User: The target is an acylphosphatase from Alteromonadales: MKQLMVKVSGKVQGVWFRATTQRQARALGVTGYVRNLDDGSVEILAQGGDQPVQQLIDWAHQGSANAQVAEVLVSDYDGSDLYLDFEIDER
The starting binder is an antibody Fv: VH: EVQLVESGGGLVQPGGSLRLSCAASGFTISSLPIHWVRQAPGKGLEWVASINLADGFIYYADSVKGRFTISADTSKNTAYLQMNSLRAEDTAVYYCARPDYSTPNYNPNFFAYWGQGTLVTVSS VL: DIQMTQSPSSLSASVGDRVTITCRASQSIGNDLAWYQQKPGKAPKLLIYSASSLYSGVPSRFSGSRSGTDFTLTISSLQPEDFATYYCQQGGDGPTPTTFGQGTKVEIK

Here is the predicted structure of the unmutated complex.
């Protein structure tokens, strides 16, 4: 089971990025969350199998149709929370 | 030149139905979201519904969920708002609107282009 | 839903006056705020997007600013053509509905 934190920067807020991420994650069987950060980036927690998680990260480089993704930064998840679904975290 | 033209407004009784059209020119509606915004006489602006064909999403304001349906016909470059079970509080001028994607750092839910509006009156 | 509290509801001012209009968001929205001008019988016109960016073709006497969840539209020197109602809007992001303030009517003395 892979657990990764992903930070997506660029024009990624206000472009339906969170809604599209949730749809992609659910289709892949990836759990976790997506939320907007105060610096204008989007944070994704992705939990699941190695291939589905990688496929979600690969998708995040393109994002929603009107997104302009500048960077996708991936790191290990150091927390202990396990998600049963993929949620939009409104903060 | 970008233009949006609403049509289909009129007088309808409570419980009735009406379909609004938003004919677009100067751009294709498949590439960006189209929004409906309404304004009751003497009142402020209220977002009603959005269709984002590019990402395949449709959203509604809580006040119209289950009664209104937004759709689009890309061959006619036209968006529609089907309004069923109309109530007196749905009386308003209905605008369609879209963002300006040529402007960097622009939220696509900000409305740079508006039609002239079409009046819907729900009265017995 | 995010509520936008706009004030004042109306004001009267003379040509040349500095006018300020305020919107407060019920929660953090970053810079995701637009301002519109609407004249009677007309569709709204976009003035400011992203809290402080002037939209193309809008006179430079209009400006926007943000302090936390408080947003301000300023007209530095009011002109006769600025008689209108002004609205703020938080943009939302698909899952979060976009919402408008209640409007501010500006009357020229």
């Amino acid at each position: 089971m892979k657990q990764l934190m992903v930070k997506v920067s660029g024009k990624v807020q206000g472009v339906w990025f969170r809604a599209t991420t949730q749809r992609q994650a659910r289709a892949l069987g990836v759990t976790g969350y997506v939320r907007n950060l105060d610096d204008g980036s989007v944070e994704i927690l992705a939990q699941g199998g190695d291939q589905p998680v990688q496929q979600l990260i690969d998708w995040a480089h393109q994002g929603s149709a009107n997104a302009q993704v500048a960077e996708v930064l991936v790191s290990d998840y150091d927390g202990s929370d396990l998600y049963l679904d993929f949620e939009i975290d409104e903060r | 030149e970008v233009q949006l033209v609403e049509s289909g407004g009129g007088l309808v009784q409570p419980g009735g139905s009406l379909r609004l059209s938003c004919a677009a020119s100067g751009f294709t509606i498949s590439s960006l979201p189209i929004h409906w915004v309404r304004q009751a006489p003497g009142k402020g602006l209220e977002w009603v519904a959005s269709i984002n064909l590019a990402d395949g999403f449709i959203y509604y304001a809580d006040s119209v969920k289950g009664r209104f349906t937004i759709s689009a016909d890309t061959s006619k470059n036209t968006a529609y708002l089907q309004m069923n079970s109309l109530r007196a509080e749905d009386t308003a001028v209905y605008y369609c609107a879209r963002p300006d994607y040529s402007t960097p750092n622009y939220n696509p839910n900000f409305f740079a282009y508006w039609g002239q509006g079409t009046l819907v009156t729900v009265s017995s | 839903d995010i509520q936008m509290t706009q004030s004042p509801s109306s004001l009267s001012a003379s040509v040349g006056d500095r006018v300020t209009i305020t919107c407060r968001a019920s929660q953090s929205i970053g810079n995701d705020l637009a301002w519109y001008q609407q004249k009677p019988g007309k569709a709204p016109k976009l003035l400011i997007y992203s809290a402080s960016s002037l939209y193309s073709g809008v006179p430079s006497r209009f400006s926007g600013s943000r302090s936390g969840t408080d947003f301000t539209l300023t007209i530095s020197s009011l002109q006769p053509e600025d008689f209108a109602t002004y609205y703020c809007q938080q943009g939302g992001d698909g899952p979060t509905p976009t919402t408008f303030g209640q409007g501010t009517k500006v009357e020229i003395k």
Where do they meet?

Advisor: The site spans the target's Lys11–Trp16 loop, the helix carrying Arg18, Ala19, Thr20 and Arg23, and the Ser64–Asn66 loop. Structures and binding outcomes here are all predicted, not measured. H: and L: mark the binder's heavy and light chains, each numbered sequentially; unprefixed residues are the target's.

User: Does the variant with H:Ala54Trp and L:Asp93Ser enhance binding?

Advisor: No, predicted binding drops sharply. H:Ala54 in CDR-H2 only grazes Ala65, while L:Asp93 in CDR-L3 forms a salt bridge with Arg18 and hydrogen-bonds to the Trp16 backbone. The variant has no reliable pose. Added bulk or lost charge could be responsible.

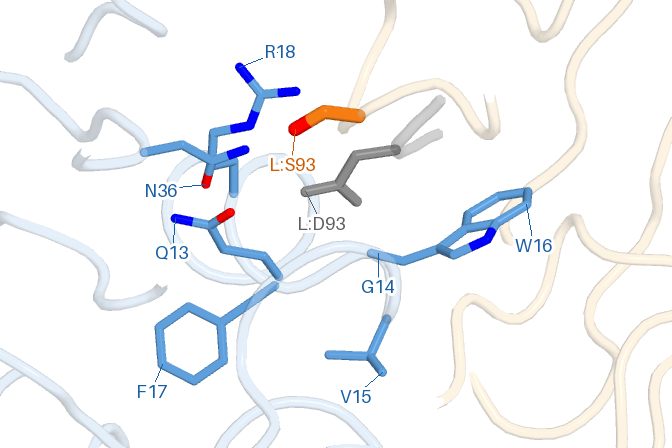
L:Asp93Ser laid onto the earlier pose near Gly14, Trp16 and Arg18, with the old side chain gray, the new orange and target residues blue. These views use one predicted model apiece and draw its polar contacts as dashes; the discussion ignores those that don't recur across predictions.

User: Hypothetically, would H:Asn52Trp make binding worse or better?

Advisor: Worse, by prediction. H:Asn52 in CDR-H2 rests against Trp16. The variant cannot be placed confidently, so crowding by the large indole is only an inference.

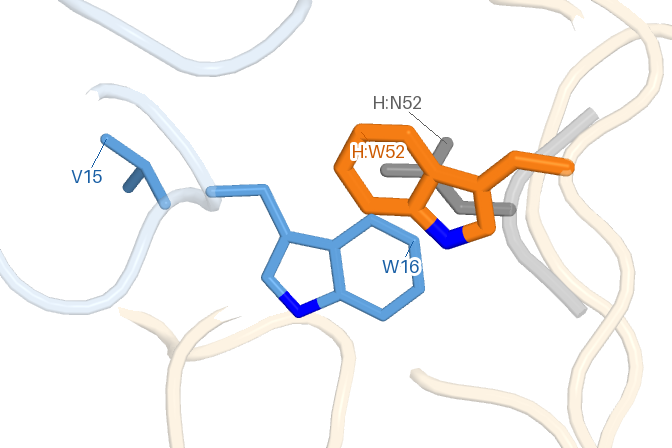
H:Asn52Trp with Val15 and Trp16.

User: Does the H:Phe57Tyr variant retain less affinity than the running best?

Advisor: Yes, it is predicted to retain less. H:Phe57 in CDR-H2 lies against Trp16, Ala19, Thr20 and Arg23. No dependable pose emerges with tyrosine, whose hydroxyl may suit this largely nonpolar patch poorly.

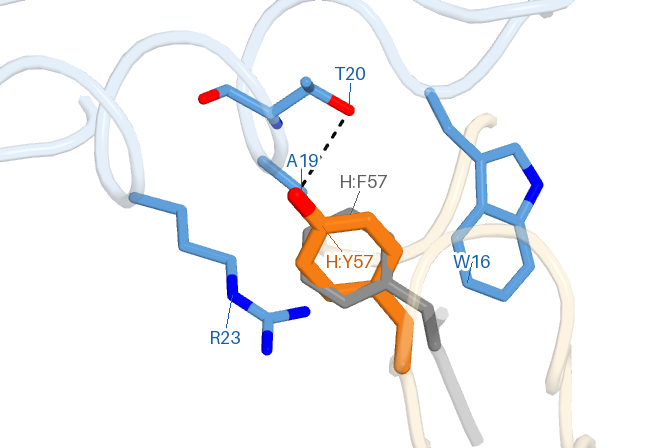
H:Phe57Tyr with Trp16, Ala19, Thr20 and Arg23.

User: What does H:Pro108Ala do to binding?

Advisor: It greatly strengthens predicted binding and becomes the running best. H:Pro108 in CDR-H3 sits against Gly14 and Val15. Alanine touches Trp16 and makes a backbone-to-backbone hydrogen bond with Gly14, plausibly because it has the amide hydrogen proline lacks. H:Tyr106 also gains contact with Val15 and a hydrogen bond to the Asn66 backbone, and L:Thr96 bonds to Glu90.

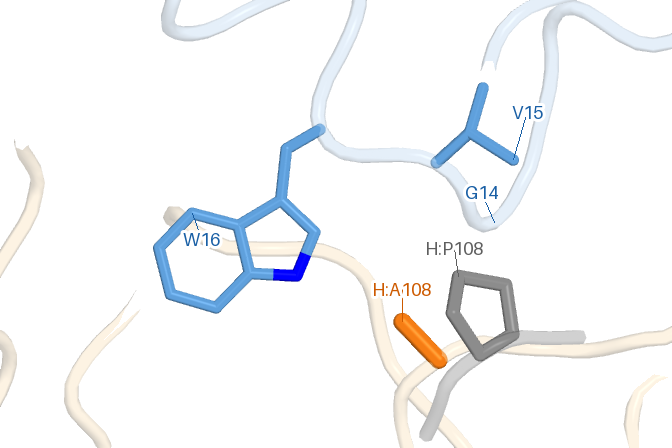
H:Pro108Ala with Gly14, Val15 and Trp16.

User: Do H:Asp55Glu and H:Phe57Tyr together strengthen binding?

Advisor: No, modelled binding gets much weaker. In CDR-H2, glutamate keeps the aspartate's contacts with Arg23, Ser64 and Ala65 and adds a hydrogen bond to Thr20. Tyrosine keeps its packing and adds bonds to Arg23 and the Ala19 backbone. These gains don't explain the decline, though tyrosine has already fared poorly alone.

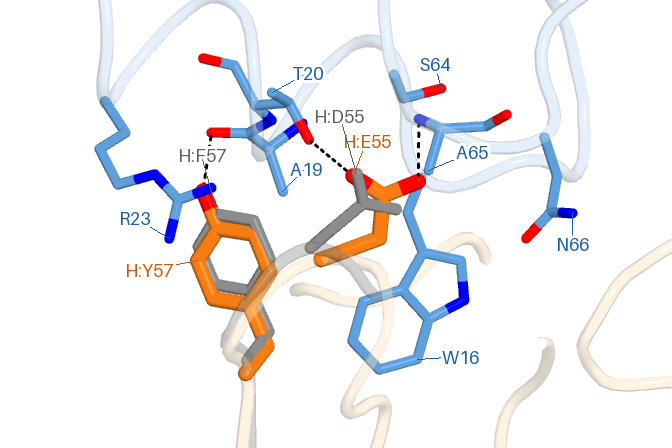
H:Asp55Glu and H:Phe57Tyr with Trp16, Ala19, Thr20, Arg23 and Ser64–Asn66.

User: Does H:Phe57Leu compromise recognition of the target?

Advisor: No, predicted recognition is essentially unaffected. Leucine covers the same four residues, suggesting that this patch needs a hydrophobic side chain but not a ring. Trp16 gains a hydrogen bond from H:Asn109 and loses its backbone bond to L:Asp93. The running best keeps phenylalanine.

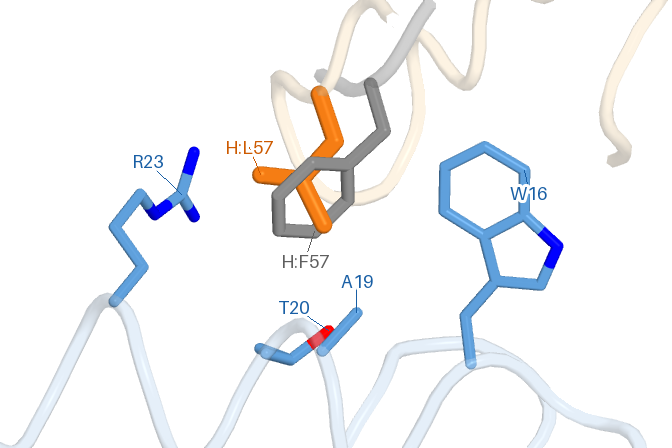
H:Phe57Leu with Trp16, Ala19, Thr20 and Arg23.

User: Does the H:Asn105Gln variant enhance binding?

Advisor: No, computed binding is about the same. H:Asn105 in CDR-H3 has no lasting target contact, and the longer glutamine merely brushes Lys11. It is not kept.

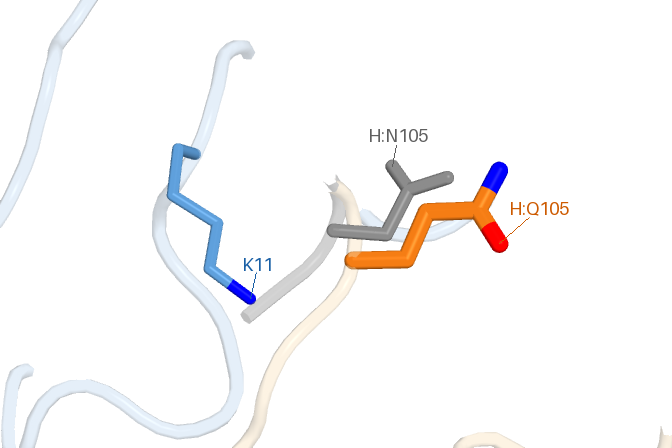
H:Asn105Gln with Lys11.

User: Would H:Asn52Gln make binding worse or better?

Advisor: Worse, in the prediction. Glutamine still meets Trp16 and adds a hydrogen bond to Asn66, and L:Pro95 picks up Ala19. However, H:Tyr106 loses its Val15 contact and its bond to the Asn66 backbone. Both larger replacements at H:52 do worse, so space there may be tight.

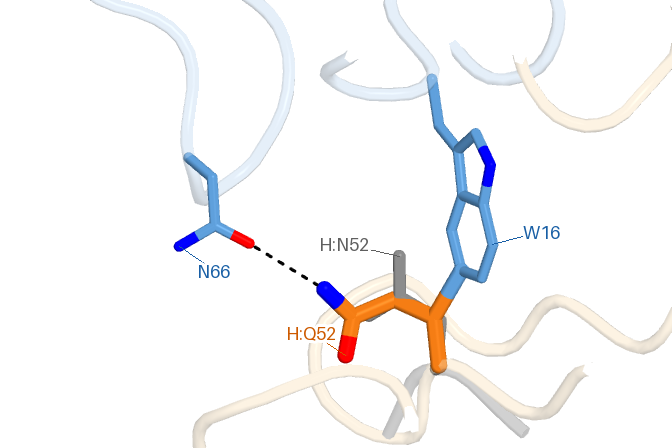
H:Asn52Gln with Trp16 and Asn66.

User: Does the variant with H:Gly56Ile and H:Tyr59Met retain less affinity than the running best?

Advisor: No, its expected affinity is similar. In CDR-H2, H:56 bonds to Arg23 through its backbone, which isoleucine also does, and methionine replaces tyrosine against Trp16. Both contacts survive, but neither mutation is carried forward.

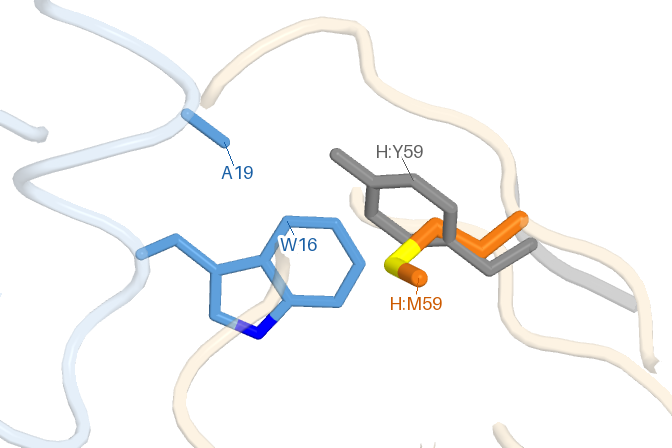
H:Tyr59Met with Trp16 and Ala19.

User: What do H:Tyr101Pro and L:Asp32Glu do to binding?

Advisor: They weaken predicted binding. In CDR-H3, proline gives up the tyrosine's contact with Asn66, and H:Tyr106 loses its bond there too. In CDR-L1, glutamate forms a salt bridge with Lys11, which aspartate does not reach, and L:Ser28 bonds to Asp38. Proline may disturb CDR-H3, but neither mutation is tested alone.

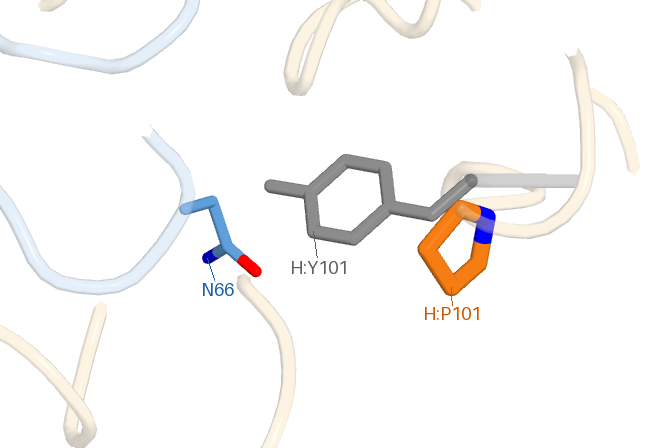
H:Tyr101Pro with Asn66.

User: Does H:Ser31Lys strengthen binding?

Advisor: No, modelled binding stays about the same. This CDR-H1 position hydrogen-bonds to Asn66 through its backbone with either residue, so the side chain probably matters little. Serine stays.

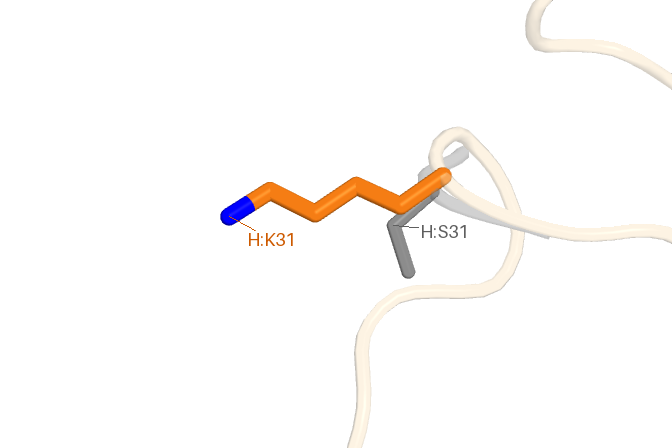
H:Ser31Lys, with no target residue close enough to draw.

User: Do H:Pro33Val and H:Phe57Leu compromise recognition?

Advisor: No, predicted recognition improves, and both enter the running best. H:Pro33 in CDR-H1 has no steady contact, whereas valine presses against Trp16. Leucine preserves the phenylalanine's contacts. H:Asp55 gains Thr20 and H:Asn109 bonds to Trp16, while H:Tyr101 and H:Tyr106 let go of Asn66. Since leucine alone is neutral, valine's hydrophobic contact with the indole is the likelier cause.

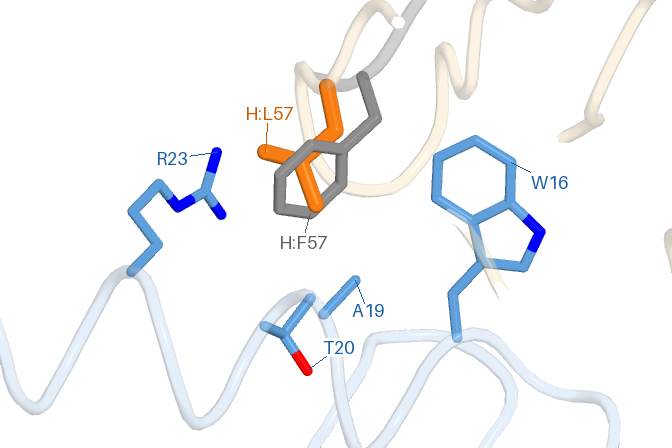
H:Phe57Leu with Trp16, Ala19, Thr20 and Arg23.

User: Does the L:Pro95Asp variant enhance binding?

Advisor: Yes, it enhances predicted binding and becomes the running best. L:Pro95 in CDR-L3 lies against Ala19 and Ile88. Aspartate keeps Ile88 and takes over the Arg18 salt bridge from L:Asp93, which now hydrogen-bonds to the Gly14 and Val15 backbones. The benefit may come from dividing the work, with one carboxylate on the arginine and another on the loop.

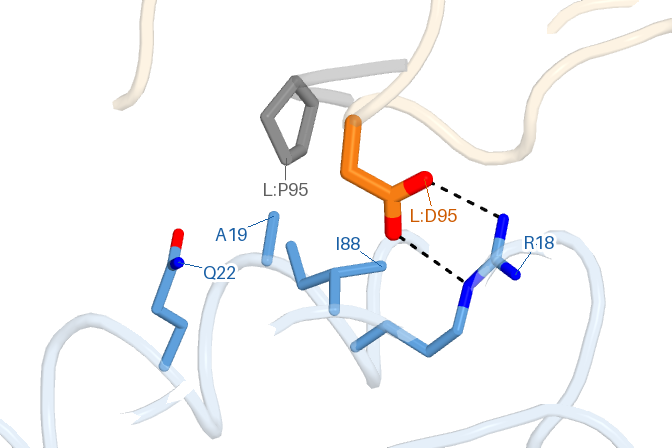
L:Pro95Asp with Arg18, Ala19, Gln22 and Ile88.

User: Would H:Tyr106Leu with L:Thr96Val make binding worse or better?

Advisor: Worse, as computed. H:Tyr106 in CDR-H3 rests on Lys11 and Val15 and bonds to Lys11 through its backbone; leucine only skims Gly14. In CDR-L3, valine leans on Glu90, which threonine hardly reaches. L:Asp93 leaves Gly14 and returns to Arg18. Losing the tyrosine's contacts is a plausible cause, though the mutations are not separated.

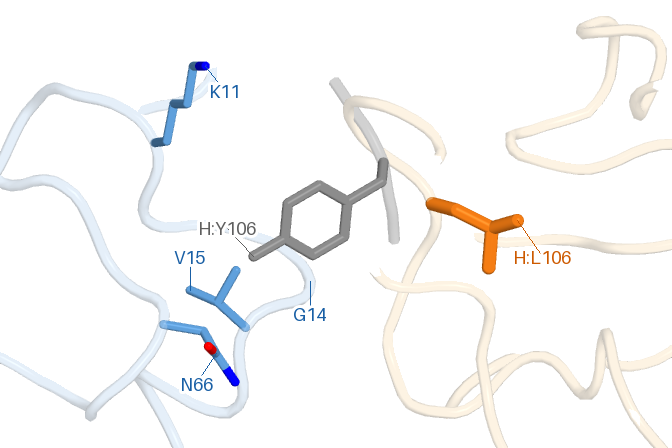
H:Tyr106Leu with Lys11, Gly14, Val15 and Asn66.

User: Does the H:Leu57Asp variant retain less affinity than the running best?

Advisor: Yes, far less is predicted. Aspartate still touches Trp16 and forms a salt bridge with Arg23, but abandons Ala19 and Thr20. Neighboring H:Asp55 loses Thr20, Ser64 and its backbone bond to Arg23. The new charge pair, even with L:Gln27 now bonding to Glu90, apparently cannot replace the hydrophobic packing.

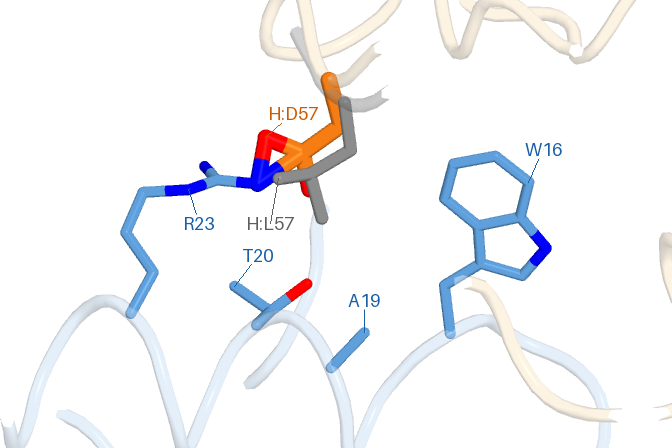
H:Leu57Asp with Trp16, Ala19, Thr20 and Arg23.

User: Which design is best overall?

Advisor: The one carrying H:Pro33Val, H:Phe57Leu, H:Pro108Ala and L:Pro95Asp. It has a confident pose and is predicted to bind far better than the start.
Its sequence is: VH: EVQLVESGGGLVQPGGSLRLSCAASGFTISSLVIHWVRQAPGKGLEWVASINLADGLIYYADSVKGRFTISADTSKNTAYLQMNSLRAEDTAVYYCARPDYSTPNYNANFFAYWGQGTLVTVSS VL: DIQMTQSPSSLSASVGDRVTITCRASQSIGNDLAWYQQKPGKAPKLLIYSASSLYSGVPSRFSGSRSGTDFTLTISSLQPEDFATYYCQQGGDGDTPTTFGQGTKVEIK

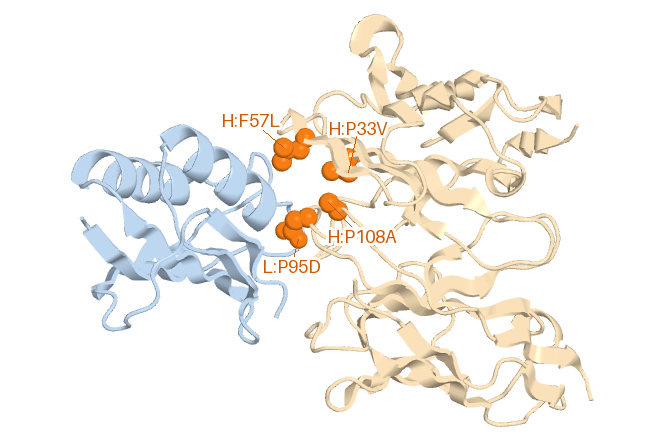
The whole final complex, with the target pale blue, the binder pale orange and side chains that differ from the start as orange spheres.

User: What does this target want from a binder?

Advisor: The predictions favor surrounding Trp16 with compact side chains: valine at H:33, serine at H:50, asparagine at H:52 and a hydrogen-bonding asparagine at H:109. The adjoining helix patch prefers leucine or phenylalanine at H:57, with H:Asp55 and the H:56 backbone holding Arg23 and Ala65 nearby.

Along the Lys11–Trp16 loop, they favor backbone hydrogen bonds from alanine at H:108 and aspartate at L:93, with tyrosine retained at H:106. Arg18 suits a separate aspartate at L:95.

They disfavor proline at H:108, larger residues at H:52, and tyrosine or aspartate at H:57. Extra hydrogen bonds or salt bridges are no guarantee of better predicted binding, especially when existing packing is lost.